Mutating a minibinder against an HTH arsR-type domain

An arginine sits on a helix of the target, an HTH arsR-type domain-containing protein, offering a long aliphatic stem and a positively charged tip. The site around it includes serines, a histidine, lysines and two strand tyrosines.

Target sequence: MNNNVELCQCKEVQDQVVKNIKESIPDEAVVQKLAELFKVFGDGTRLKIIYALLQKELCVCDICEIVEMSQSSVSHQLRLLKTTGLVKYRKEGKTVFYSLDDEHVNSIFSVGLSHIKHKLNI

Starting minibinder, 68 residues: MKNPADKQDFLNAVLLPYEGEDRAEILAGLTPEEREAYLYFSARINAAGGEEAFEEVARELRRWLRQQ

A model of the two together, with the target as the first chain:
């Protein structure tokens, strides 16, 4: 009776949804930059530094104390974070302060942390 | 530069990613010998492909600073 209409309608809705999603995928260059962003987040050491900077703008010495790492190791990580646009610095006399580059970095980390805490019931 | 604080400032200037006017200001404040060392070590740091290479340059820089 109405079997062909249901099958065709489900197929047409599915085909239309699939087509719309396919056409809305961001350009490959954007996808690659997004993947690179998440690769930078994919390191425990960098996540600790990002967490510290989420709380407050900090000088290199303070970061080293908080994350319990050497100056050269922290400096290397800050260079990577700066190059990828996740942190910024400002120089005040001889002291250099680091902070997260913008509110997007803050939001990405905070939502990710919130998600993990929810999954772990903490 | 014999002062430990000035050596620390130099170390930071090499290891941290200063750009543009901040880099130019650093260069302008250095003696010719210090400027040559800064350019040498900062180029090595920029070319370091990973943590081990970065640490090797940092060790060489600290060694050079001890001799100043």
């Amino acid at each position: 009776m109405n079997n062909n209409v249901e099958l065709c309608q489900c197929k047409e809705v599915q085909d239309q949804v699939v087509k719309n999603i396919k056409e809305s995928i961001p350009d490959e260059a954007v996808v690659q930059k997004l993947a690179e962003l998440f690769k930078v987040f994919g390191d425990g050491t960098r996540l600790k530094i990002i967490y510290a900077l989420l709380q407050k703008e900090l000088c290199v010495c303070d970061i080293c104390e908080i994350v319990e790492m050497s100056q050269s190791s922290v400096s290397h990580q800050l260079r990577l974070l700066k190059t990828t646009g996740l942190v910024k610095y400002r120089k005040e006399g001889k002291t250099v302060f680091y902070s997260l580059d913008d509110e997007h970095v803050n939001s990405i980390f905070s939502v990710g942390l919130s998600h993990i805490k929810h999954k772990l019931n903490i | 530069m014999k002062n430990p604080a000035d050596k620390q400032d130099f170390l930071n200037a090499v290891l941290l990613p200063y750009e543009g006017e901040d880099r130019a200001e650093i260069l302008a404040g250095l003696t010719p010998e210090e400027r040559e060392a800064y350019l040498y070590f900062s180029a090595r740091i920029n070319a370091a492909g990973g943590e081990e290479a970065f640490e090797e340059v940092a060790r060489e820089l600290r060694r050079w600073l001890r001799q100043q």

All structures and mutation effects here are inferred from computed models, and none is measured. Each round mutates the running best, initially the starting design, which has no reliable placement on the target.

Round 1. The Y18M variant is predicted to be roughly neutral for affinity. A flexible thioether replaces an aromatic ring in a binder loop, but neither version docks convincingly, so there are no contacts to compare. The mutation is not kept.

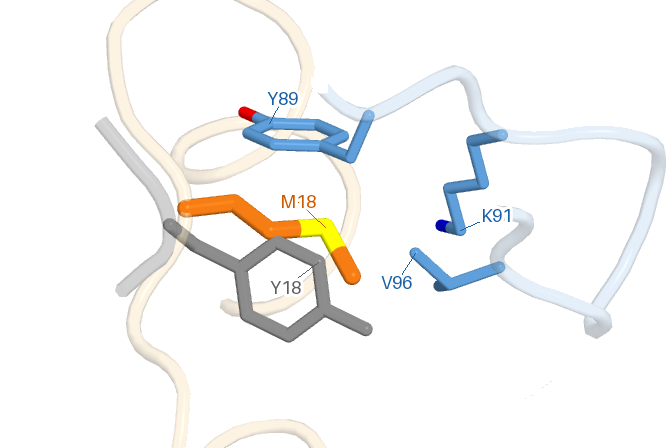
Y18M with target Tyr89, Lys91 and Val96, showing the old side chain in gray, the new one in orange and target residues in blue. Each close-up shows one of several predicted models, with close polar atoms joined by dashes; the discussion ignores those that don't recur across predictions.

Round 2. F54L makes the design bind worse in the prediction. The binder's fourth helix trades an aromatic ring for a smaller, branched side chain. With both placements uncertain, the cause stays open, and Phe54 is retained.

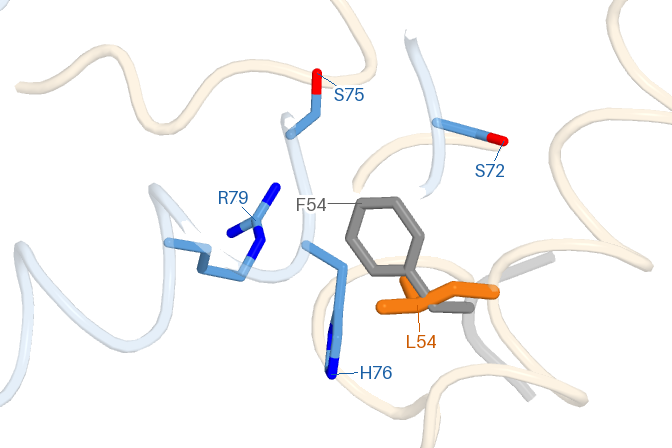
F54L with target Ser72, Ser75, His76 and Arg79.

Round 3. The binder bearing L11R and R62K is predicted to perform much like the running best. Its first helix gains a positive charge and its fourth swaps one basic residue for another. The complex remains poorly defined, and neither mutation is kept.

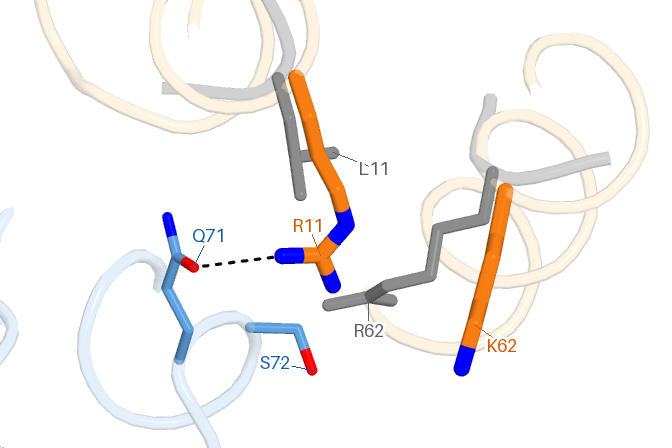
L11R and R62K with target Gln71 and Ser72.

Round 4. D22R is computed to reduce affinity and is dropped. Turning a negative charge positive in the binder's second helix may be unfavorable against a basic site, though there is no dependable geometry to support that reading.

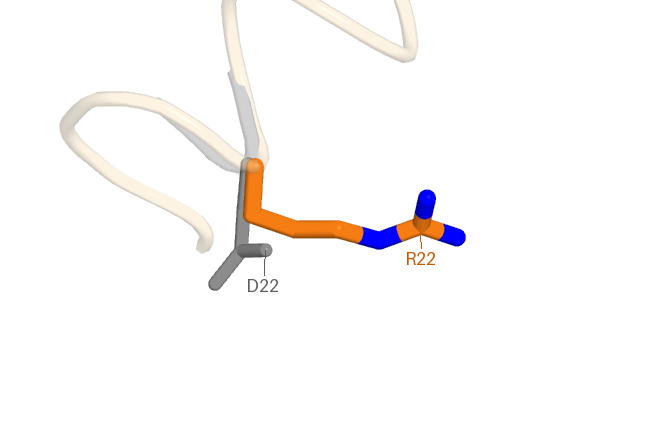
D22R with the old binder laid onto the new pose and no target residue close enough to draw.

Round 5. Q8H leaves predicted binding about the same. An imidazole replaces an amide in the binder's first helix, preserving polarity without settling the placement. Gln8 stays.

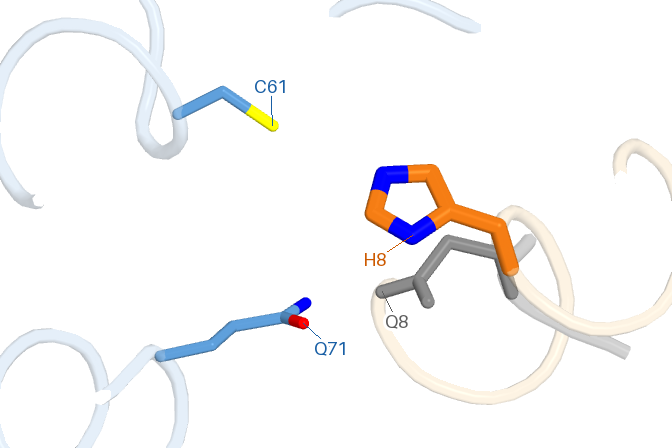
Q8H with target Cys61 and Gln71.

Round 6. The binder bearing D9L and N46F underperforms the running best in the model. Polar groups in its first and third helices both turn hydrophobic. No trustworthy contacts explain the loss, and both mutations are discarded.

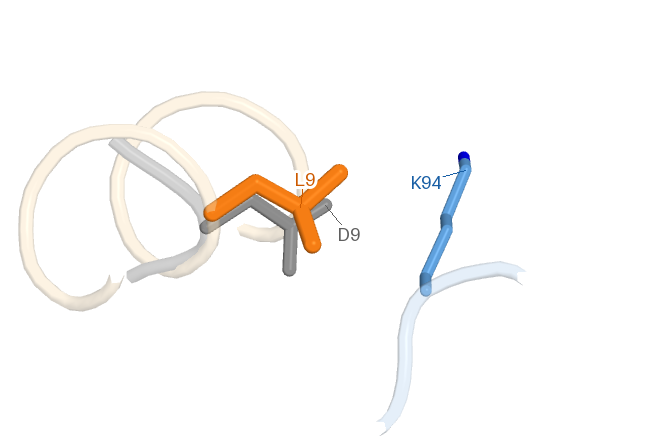
D9L with target Lys94.

Round 7. Together, D6N and L11T are predicted to be roughly affinity-neutral. The binder's first helix loses a negative charge and some hydrophobic bulk, and docking is still ambiguous. The starting design remains the running best.

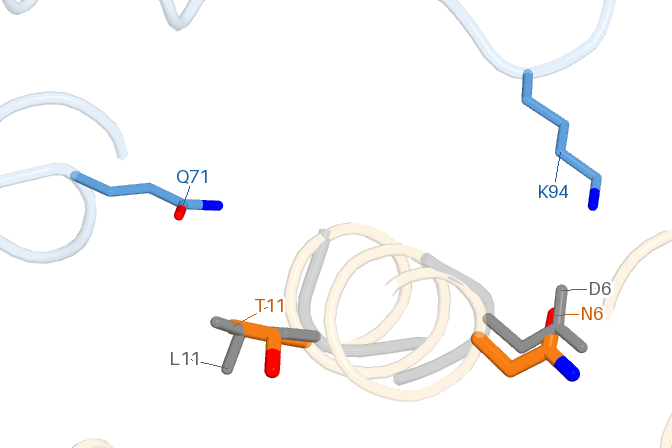
D6N and L11T with target Gln71 and Lys94.

Round 8. E36A and R62P make the design bind better in the prediction. It now has a defined position on the target, yet neither Ala36 in its third helix nor Pro62 in its fourth makes a consistent contact. Alanine favors helices and proline tends to break them, so the effect may come through the binder's shape. The contacts do not explain it, and both mutations carry forward as a pair.

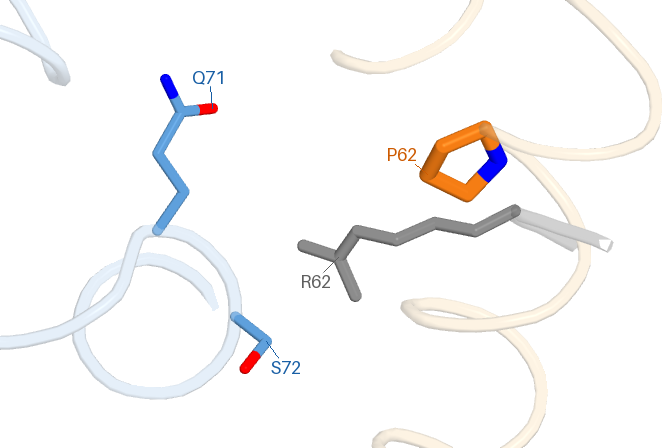
R62P with target Gln71 and Ser72.

Round 9. The binder bearing V14L is predicted to underperform the running best. Val14, in its first helix, only grazes target Arg79, and with leucine the placement becomes uncertain again. The longer side chain may disturb local packing. Val14 stays.

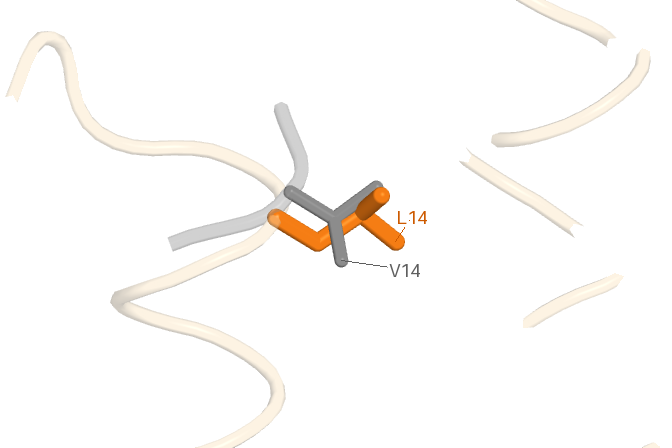
V14L laid onto the earlier design's pose, with no target residue close enough to draw.

Round 10. The variant with A5D and F54Q has sharply reduced predicted affinity. Beforehand, binder Ala5 just brushes target Lys94, while binder Phe54 lies against target Ser75, His76 and Arg79. Afterwards, no reliable complex remains. Losing the ring's broad nonpolar face is a plausible cause, consistent with the setback from leucine in round 2, but A5D may contribute. Neither is kept.

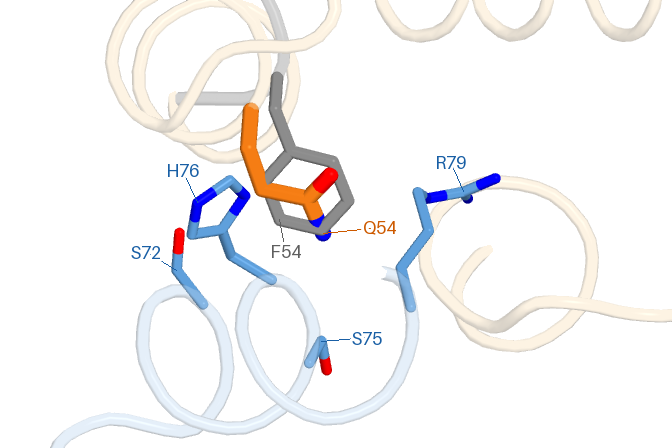
F54Q with target Ser72, Ser75, His76 and Arg79.

Round 11. Q8W and E51A make predicted binding far worse. In the running best, binder Gln8 lightly touches target Gln71, and Glu51 in the binder's fourth helix rests against target His76. The variant loses its defined placement. Tryptophan may crowd the first helix's contact, or alanine may be too short to cover the histidine. Both are dropped.

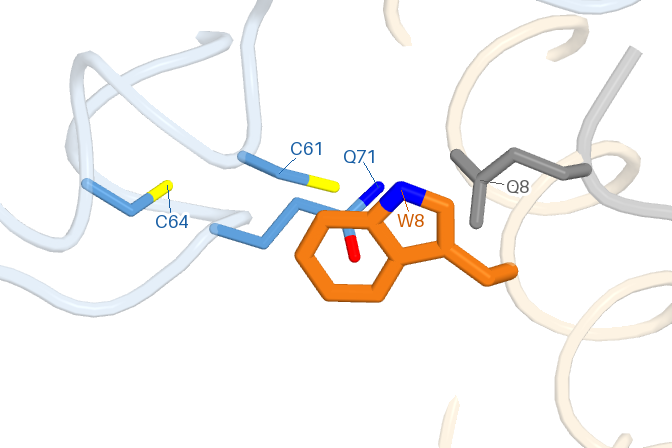
Q8W with target Cys61, Cys64 and Gln71.

Round 12. The binder bearing P17G is predicted to outperform the running best by a wide margin. This loop position gives up proline's packing against target Arg79 but keeps its backbone hydrogen bond to target Lys82. Neighboring binder Leu16 gains its own backbone bond to Lys82 and meets target Val96, which binder Asn12 no longer touches. Binder Ile45 now leans on Arg79. Glycine's backbone freedom probably lets the loop and the adjoining helix end seat more closely. P17G carries forward.

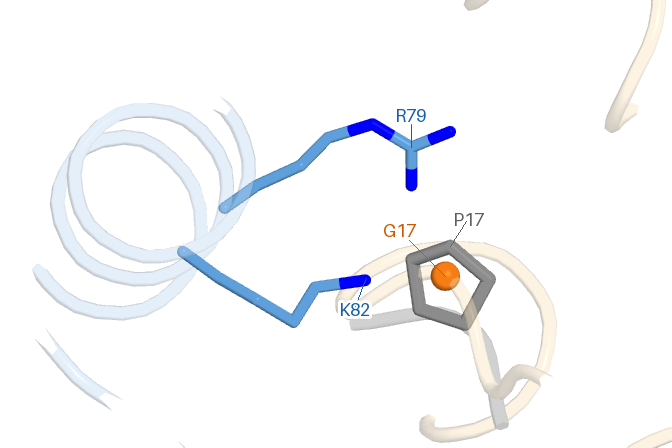
P17G with target Arg79 and Lys82.

Round 13. The combination of N46E and E55L is computed to enhance affinity. In the binder's third helix, Asn46's hydrogen bond to target Arg79 becomes a salt bridge from Glu46. In the fourth, Leu55 settles against target Ser72, where Glu55 has no lasting contact. Binder Leu16 loses its packing with target Tyr98. Charge pairing and added nonpolar contact could each help, but their shares cannot be separated. Both carry forward.

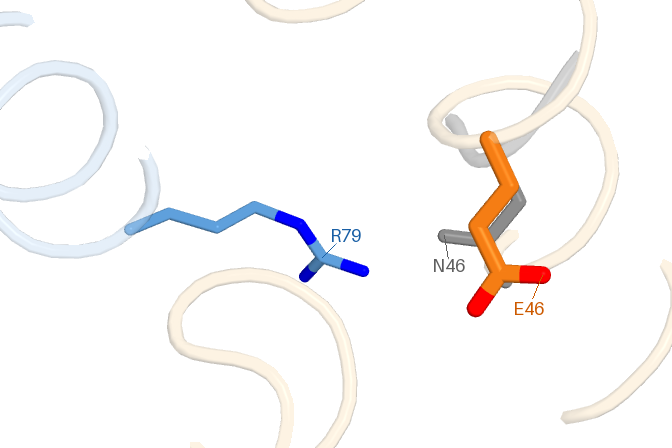
N46E with target Arg79.

Round 14. L16Y makes the design bind far worse in the model. Leu16, at the end of the binder's first helix, nestles against target Ser75 and Val96. Tyrosine keeps Ser75, reaches target Val60 and Tyr98 and makes a backbone hydrogen bond to Lys82, but loses Val96. Binder Asp22 also comes away from target Tyr89. The larger, more polar ring may fit poorly despite touching more residues. Leu16 stays.

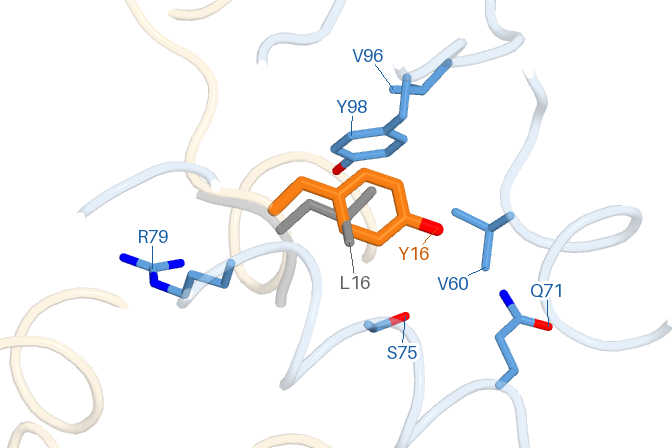
L16Y with target Val60, Gln71, Ser75, Arg79, Val96 and Tyr98.

Round 15. The binder bearing Y18L is predicted to fall behind the running best. Either side chain at this loop position contacts target Tyr89, Lys91 and Val96. Binder Asp9 gains a salt bridge to target Lys94 and binder Leu16 reaches target Val60, while binder Asp22 loses its packing against Tyr89. A flat ring may cover these strands better than a branched chain. Methionine's neutral result in round 1 comes from a design with no settled interface, so it says little about this fit. Tyr18 stays.

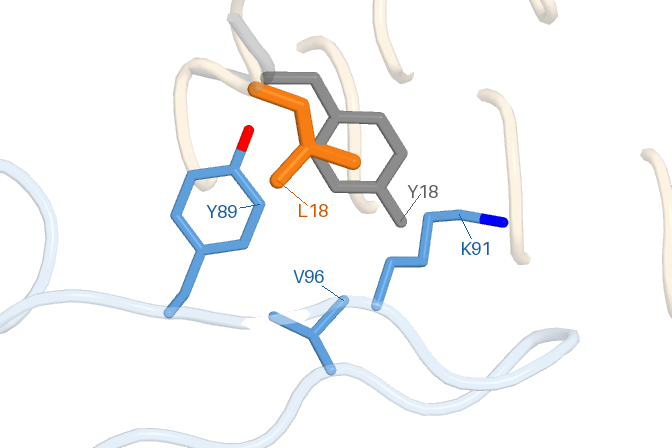
Y18L with target Tyr89, Lys91 and Val96.

Round 16. The variant with D6S and E19D has lower predicted affinity. Asp6 in the binder's first helix forms a salt bridge with target Lys94, whereas serine makes no persistent contact. In the binder loop, Asp19 preserves both Glu19's salt bridge to target Lys82 and its backbone hydrogen bond to target Tyr89. The lost charge pair is the likelier cause, although shortening the loop acid may also matter. Neither mutation is kept.

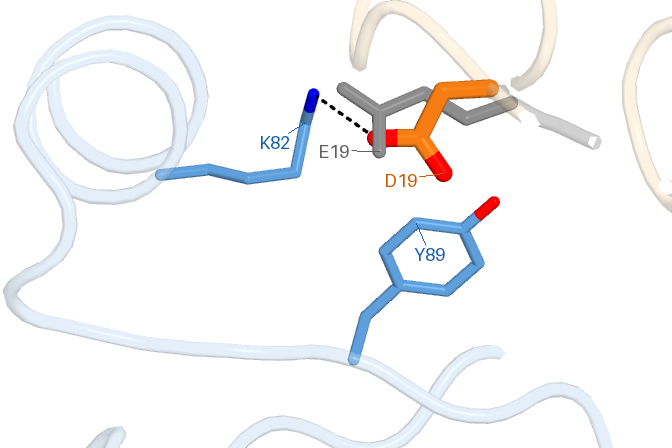
E19D with target Lys82 and Tyr89.

Round 17. P62R makes the design bind better in the prediction and is kept. Proline has no stable target contact, while the restored arginine reaches from the binder's fourth helix to hydrogen bond with target Gln71 and Ser72. Binder Gln8 also gains a hydrogen bond to Gln71, and binder Leu15 and Leu16 meet target Ser75 and Leu78, respectively. Binder Phe54 loses contact with target Arg79. A long hydrogen bond donor appears to suit this polar patch. The result also hints that E36A underlies the gain in round 8, though it is never tested alone.

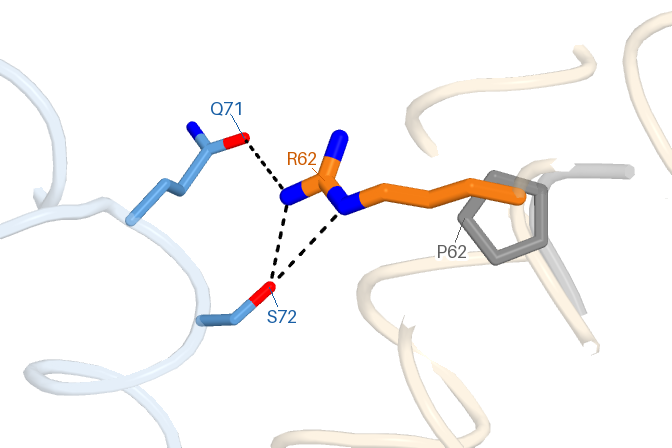
P62R with target Gln71 and Ser72.

The round 17 design is the overall best, differing from the start by P17G, E36A, N46E and E55L. It is predicted to bind far better than the starting design, and its interface is modelled with confidence.

Final sequence: MKNPADKQDFLNAVLLGYEGEDRAEILAGLTPEERAAYLYFSARIEAAGGEEAFLEVARELRRWLRQQ

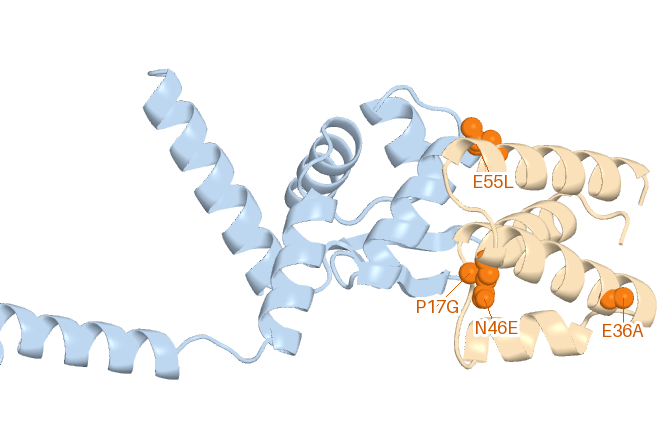
The final complex, with the target in pale blue, the binder in pale orange and side chains that differ from the start as orange spheres.

The predictions favor a binder that meets this target's basic residues with acids. Binder Glu46 pairs with target Arg79, Glu19 with Lys82, Asp6 with Lys94 and Asp9 with Lys91. The binder's backbone contributes too, with Val14 and Leu15 hydrogen bonding to target Arg79, and Leu16 and Gly17 to target Lys82. Flexible glycine is strongly favored over proline at position 17.

For packing, the models prefer a moderately sized aliphatic residue at binder position 16, where leucine fits among target Ser75, Leu78, Val96 and Tyr98. They favor aromatic rings at binder 18, over target Lys91 and Val96, and at binder 54, over target Ser75 and His76. Binder Ile45, Glu51 and Leu55 cover target Arg79, His76 and Ser72, respectively. Polar side chains complete the interface, with binder Asp22 bonding to target Tyr89, binder Gln8 to target Gln71, and binder Arg62 to both Gln71 and Ser72.

On the binder, the predictions argue against enlarging Val14 or Leu16, removing the rings at 18 or 54, reversing the charge at 22, or leaving proline at 62 once the interface has formed. With less certainty, since the evidence comes from paired mutations, they also favor keeping the acids at 6, 9 and 51 and avoiding tryptophan at 8.